The target is a peptidylprolyl isomerase from Desulfobacterales, or possibly one domain of it. Its binding site is a mostly helical surface where exposed aromatic side chains sit among polar and acidic ones, and the binder is a 73-residue minibinder that meets it with its second and third helices. All structures and outcomes here are computed by a predictive model, not measured.

Target sequence: MSTNFQIQFKKSNGNLHIQIKGDFDGSSAWELINLIHDKYDGKGRVFIDTRNLGEIHPFGCNIFQCQLNPRILPADRLCFEGEKGFEIAPRNSRVIVASEKVHCRCNGNCEGCPCTGKRNKFGNVTNKKA

Starting binder: PNFNSSEEYIRALEEYMEELFKEYGFSEKDREEFRKIYREVKEANGDPITEEDYQEYKKAFRGMLKFILRRRQ

Backbone model:
Amino acid sequence: MSTNFQIQFKKSNGNLHIQIKGDFDGSSAWELINLIHDKYDGKGRVFIDTRNLGEIHPFGCNIFQCQLNPRILPADRLCFEGEKGFEIAPRNSRVIVASEKVHCRCNGNCEGCPCTGKRNKFGNVTNKKA
Amino acid sequence: PNFNSSEEYIRALEEYMEELFKEYGFSEKDREEFRKIYREVKEANGDPITEEDYQEYKKAFRGMLKFILRRRQ
């Protein structure tokens, strides 16, 4: 089956911005890794917009997390945008989820937070490390 | 066959890897790098390997080929 994965990028203000959409599997993981290794210049941050992804395969997440070279892109410079970023993000990277008025302004105990999708630690963070 | 499904899938993946090495004319260095990446991916994914895993591995091998070939340029 052909992948429906698509990837676009641009450089802006010293940062690399990547948008990915479609299904994320092992082939997708390699495309993303190759793009980062080819286009990231060693300075600034990499922002990966995950909001248009469909199905995410754990196999692809495992590849991305184990094969992205930390000497090329240290995890603390890597930021994911959207809740699906929690599935893909390597340790010590950040996942930015616009709460968008979900209003879960918890300080660590908001168990009843109405946030959807993957559970982040308190159900309502706008910027969280994976 | 008979088998142990995970062991049979692993054997099939290794045979497929060898076919790819011949098809693309991989040097010993490229083969060694490919095998290293394969071992790392296998460790991250874990055992036992199912048929679904087997299909995912085959798709990933195509991406790994591109990764290695790009680095040769």

At the start, the binder's I37, M64 and F67 lie against target W30, while its V41, N45, E56, Y57 and A60 surround target F59. Binder K59 and R70 form salt bridges with target D25 and D38, respectively. Each variant is made from, and compared with, the best design so far, called the working design.

Y57H, in helix 3, is predicted to bind more tightly. Histidine rests against target F59 as tyrosine did, and new contacts appear elsewhere: binder N45 hydrogen bonds to target N62, and binder A60 meets target G26. The smaller ring may let the helices settle a little differently. Y57H enters the working design.

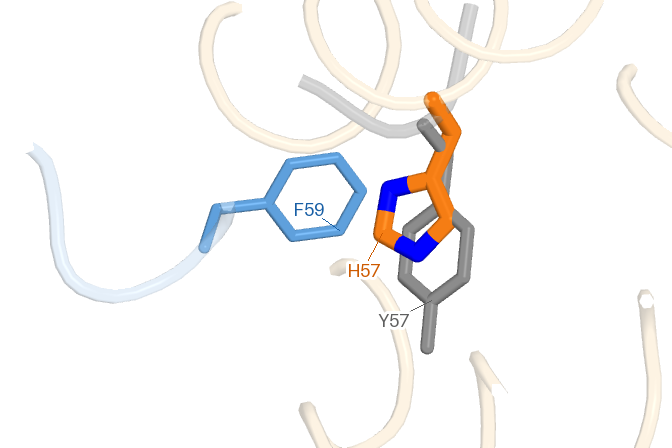
Y57H beside target F59, with the old side chain in gray, the new one in orange and the target in blue. These views use one predicted model apiece and draw its polar contacts as dashes; the text counts only contacts that most of the models share.

Pairing I37T in helix 2 with E56Y in helix 3 gives a far poorer predicted binder, which the model cannot place with confidence. I37 had leaned on target W30, while E56 touched target F59 and hydrogen bonded to the target's H57. Lost hydrophobic surface at 37 or added bulk at 56 could be responsible.

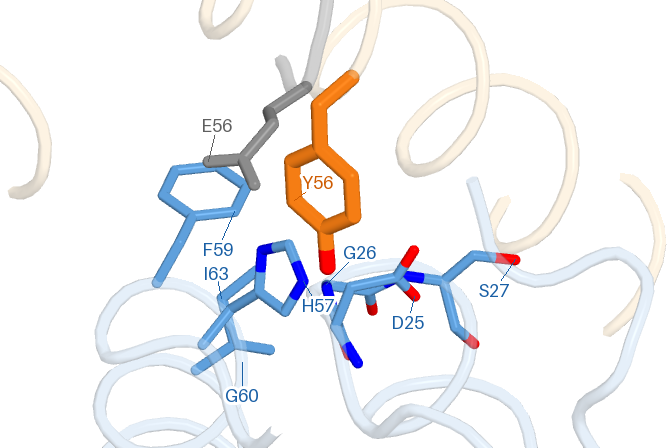
E56Y laid onto the earlier design's pose, near target D25, H57 and F59.

With E56D and K59F, both in helix 3, the modelled interface deteriorates sharply, and no reliable arrangement emerges. Phenylalanine cannot replace lysine's salt bridge to target D25, and aspartate may be too short to reach target H57 as glutamate did. Their separate effects are unknown.

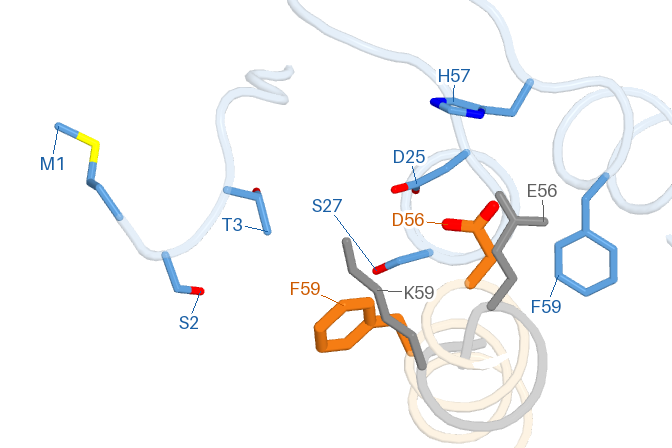
E56D and K59F, with target residues including D25, H57 and F59.

E56M alone is predicted to be tolerated, with no clear gain. Methionine gives up the hydrogen bond to target H57 but lies against both that residue and target F59. Nonpolar contact from a flexible chain seems a fair trade for the polar bond. The working design keeps E56.

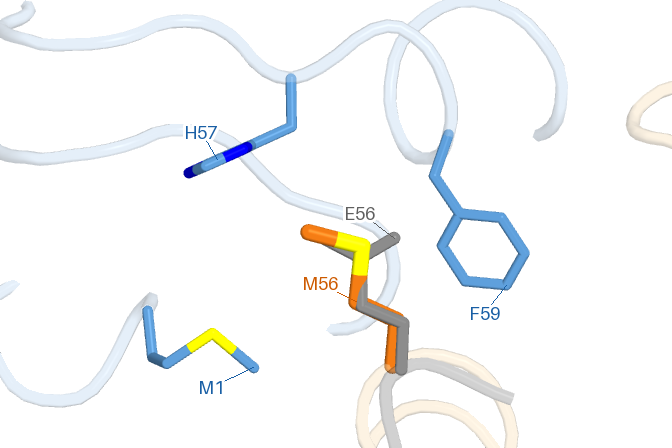
E56M with target M1, H57 and F59.

A60S, in helix 3, is predicted to strengthen binding and is carried forward. Alanine touched target G26 and F59, whereas serine keeps only G26. A small residue suits a close approach to glycine, but the added hydroxyl shows no hydrogen bond to the target, so the contacts leave the gain unexplained.

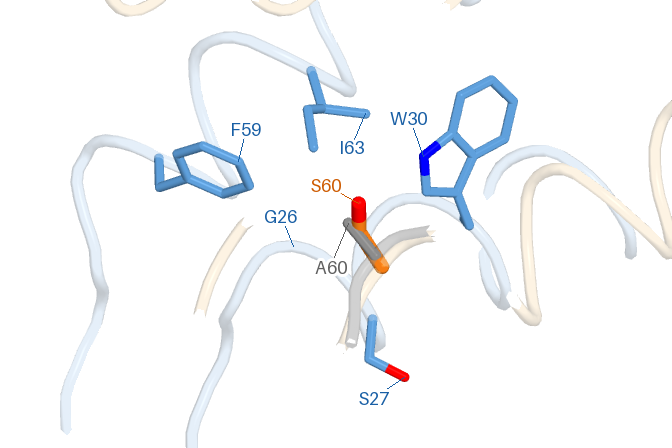
A60S among target G26, S27, W30, F59 and I63.

One helical turn along, G63S is predicted to bind more weakly and is set aside. The glycine backbone had hydrogen bonded to target N34; serine loses that bond and touches target W30 instead. Even a small side chain may keep this stretch of backbone from its polar partner.

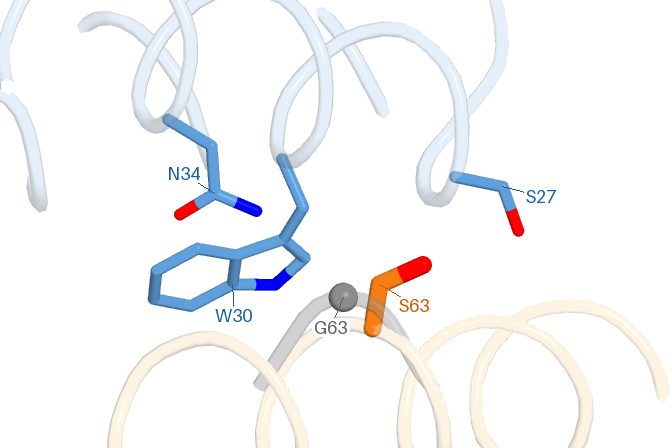
G63S with target S27, W30 and N34.

Combining S60T and G63F in helix 3 is predicted to be very damaging. Threonine reaches beyond target G26 to W30 and F59, and phenylalanine meets target S27, W30 and E31. Yet the backbone bond to target N34 disappears, and binder F67 loses touch with target I33. The extra bulk may prop the helix away, a reminder that new contacts can come with a worse fit.

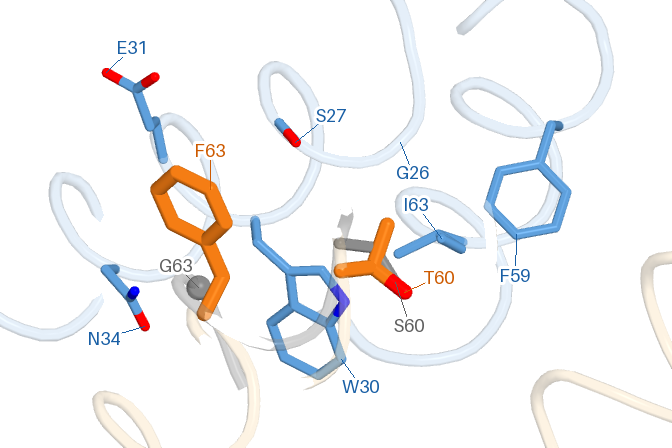
S60T and G63F, with target residues including G26, W30, E31 and N34.

N45M, in helix 2, makes a much poorer predicted binder, with no trustworthy placement on the target. Asparagine had nestled against target F59 and N62 while hydrogen bonding to the latter. Methionine is longer and lacks the amide, which suggests that this spot calls for a compact polar group.

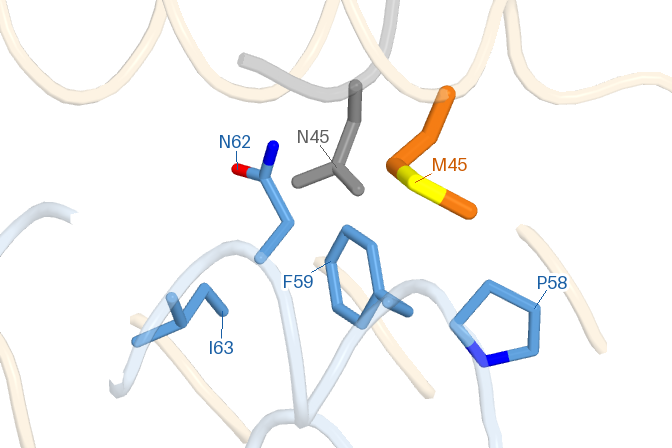
N45M near target P58, F59, N62 and I63.

The neighboring substitutions A44V and N45V together are predicted to weaken binding. V44 touches target N62 and C66, and V45 touches target F59 and N62. However, the hydrogen bonds that N62 made with the binder's A44 backbone and N45 side chain are gone. Nonpolar contact apparently fails to repay that loss, and valine is also a relatively poor helix former.

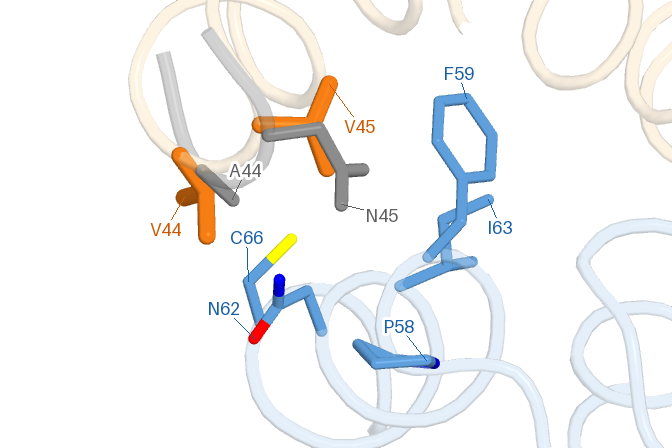
A44V and N45V, with target residues including F59, N62 and C66.

The modelled interface deteriorates badly with M64S in helix 3. Serine still touches target W30, as methionine did, and binder S60 even gains hydrogen bonding to that tryptophan. The likely problem is coverage: a long nonpolar chain can spread over an indole ring in a way that a short polar one cannot.

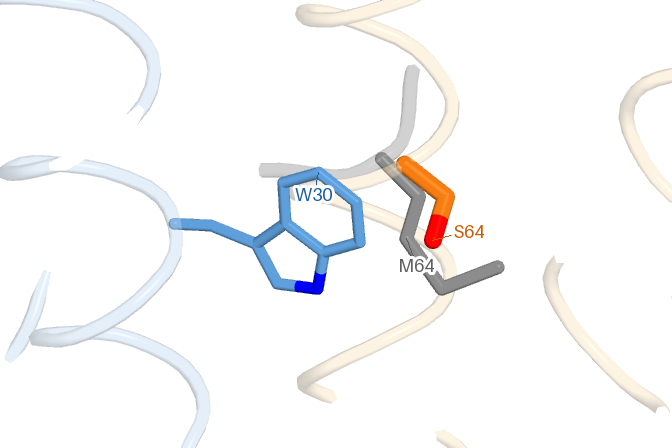
M64S beside target W30.

A variant carrying E40F in helix 2 and H57M in helix 3 is predicted to bind far more weakly, and its position on the target becomes uncertain. E40 had hydrogen bonded to target Q67, which a phenylalanine side chain cannot do, and binder H57 had offered a ring to target F59. Either loss could matter.

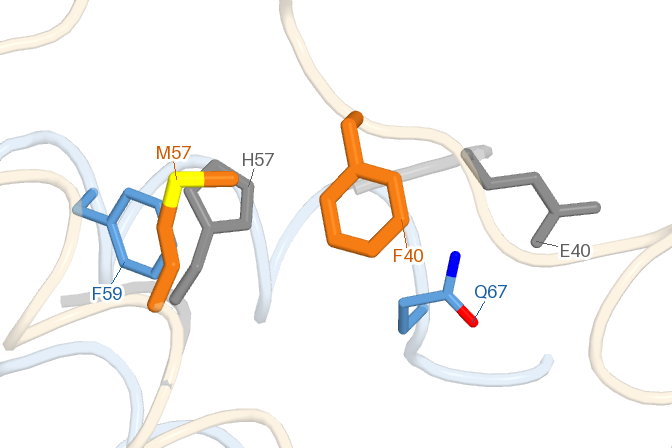
E40F and H57M laid onto the earlier design's pose, with target F59 and Q67.

Reversing a charge in helix 3 with E56K yields a poorer predicted binder. Glutamate sat near the like-charged target D25, so lysine might seem a natural fit. But it forms no salt bridge there, and it keeps the contact with target F59 while losing the hydrogen bond to target H57. Unlike methionine earlier, it appears to offer nothing in exchange.

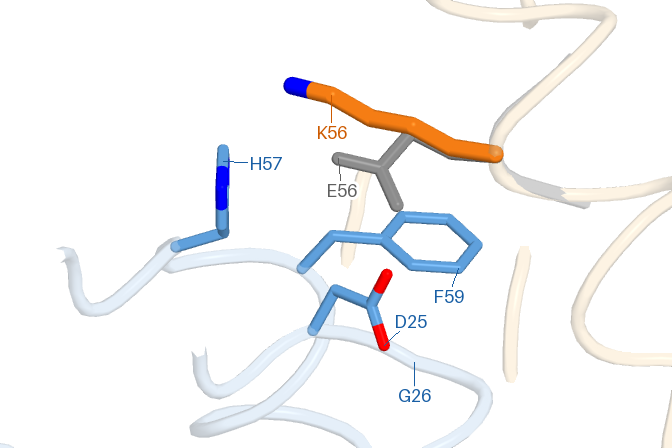
E56K with target D25, G26, H57 and F59.

D53Y together with E56M, both in helix 3, is predicted to be advantageous. D53 had no consistent partner, but tyrosine reaches target F59. Methionine also touches that ring and removes the negative charge near target D25, while binder N45 gains a hydrogen bond to the backbone of target F59. Since E56M was neutral in an earlier background, the added aromatic contact is a plausible cause, though D53Y is not tested alone. Both join the working design.

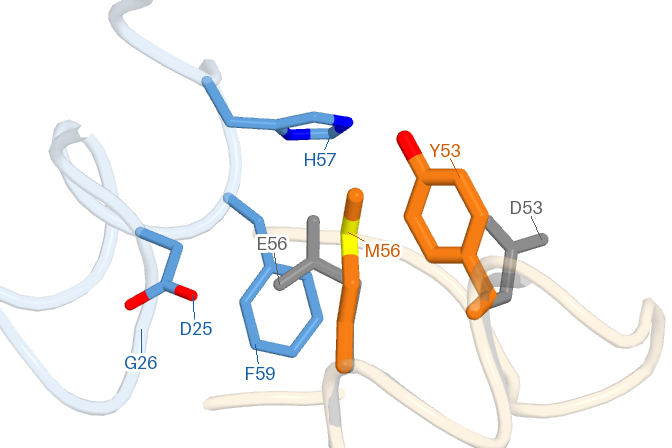
D53Y and E56M with target D25, G26, H57 and F59.

M56F is predicted to weaken binding severely, leaving the model unsure where the binder sits. Methionine had fitted against target F59, and a rigid ring may be unable to follow the same path in an area already occupied by binder Y53 and H57. M56 stays.

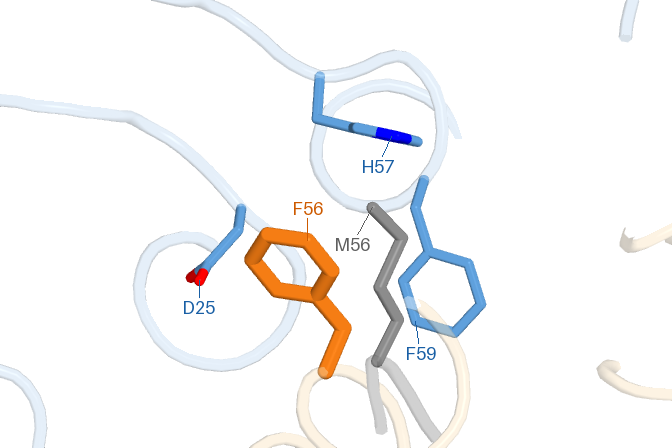
M56F laid onto the earlier design's pose, near target D25, H57 and F59.

N2H, in a loop near the binder's N terminus, and K59R, in helix 3, leave predicted binding essentially unchanged. Position 2 has no lasting contact with the target before or after. Arginine preserves the salt bridge to target D25 and also touches target M1, suggesting that either positive side chain serves. Neither substitution is kept.

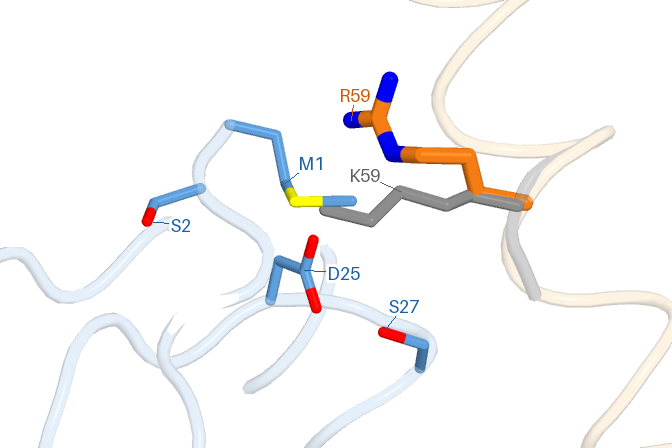
K59R with target M1, S2, D25 and S27.

In helix 2, A44S is predicted to be damaging. The backbone hydrogen bond to target N62 survives, but neighboring binder N45 loses its bond to the backbone of target F59. The hydroxyl may nudge this part of the helix out of line, at a cost that a new contact between binder K59 and target S2 does not offset.

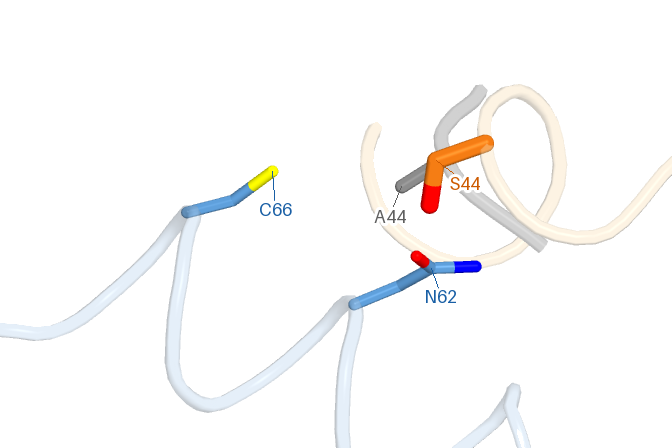
A44S beside target N62 and C66.

H57Y restores the starting residue in helix 3 and is predicted to make little difference. Both rings rest against target F59. Histidine's earlier advantage therefore seems to depend on its surroundings, which now include binder Y53, M56 and S60. The working design retains histidine.

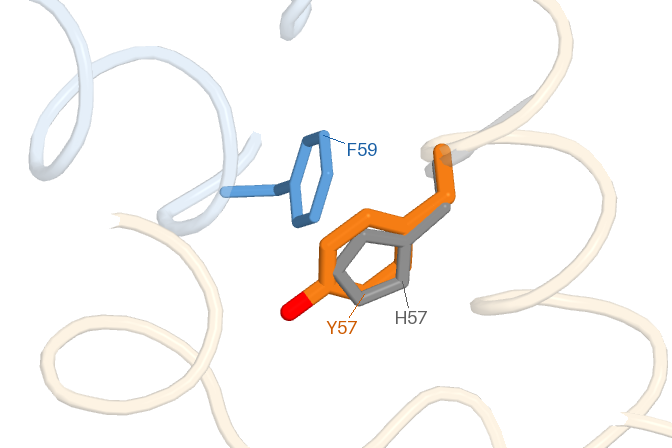
H57Y beside target F59.

The conservative pair V41I in helix 2 and K66R in helix 3 is predicted to bind about as tightly as the working design, and is not adopted. Isoleucine keeps valine's contacts with target F59 and I63 and extends to W30. Lysine only grazed target N34, and arginine merely brushes target E31 and N34. Each preserves the original chemistry, which may explain the even result.

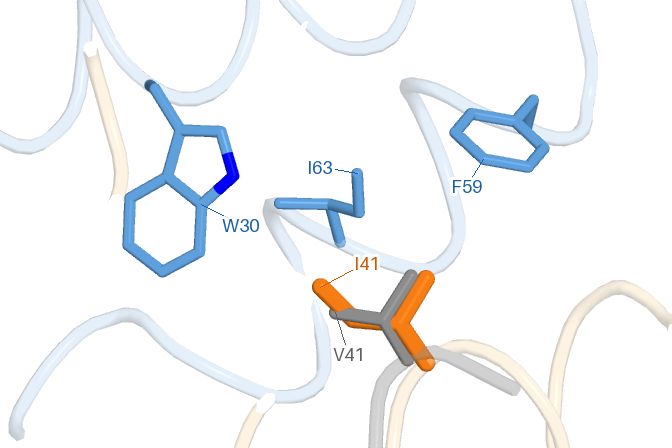
V41I with target W30, F59 and I63.

The best design overall carries D53Y, E56M, Y57H and A60S. It is a far better predicted binder than the starting design, and its interface is modelled with confidence.

Final binder: PNFNSSEEYIRALEEYMEELFKEYGFSEKDREEFRKIYREVKEANGDPITEEYYQMHKKSFRGMLKFILRRRQ

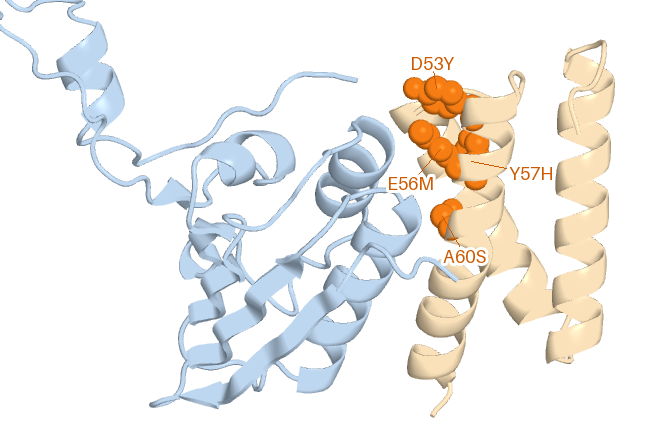
The final complex, with the target in pale blue, the binder in pale orange and the side chains that differ from the start as orange spheres.

The predictions favor a binder that covers the target's exposed W30 and F59. Against W30, that means substantial nonpolar side chains at binder positions 37, 64 and 67, with the clearest evidence for M64. Around F59, they favor valine or isoleucine at binder position 41, tyrosine at 53, a flexible methionine at 56 and either histidine or tyrosine at 57. Where the binder comes close to the target, small residues are preferred: A44, S60 and G63.

Polar contacts frame this patch. Binder N45 hydrogen bonds to target N62 and the F59 backbone, binder E40 pairs with target Q67, and positive side chains at binder positions 59 and 70 meet target D25 and D38. The changes to avoid, by these predictions, are trading polar anchors for hydrophobic side chains, putting an aromatic ring or lysine at 56, enlarging 44 or 63, and shrinking M64 to a small polar residue.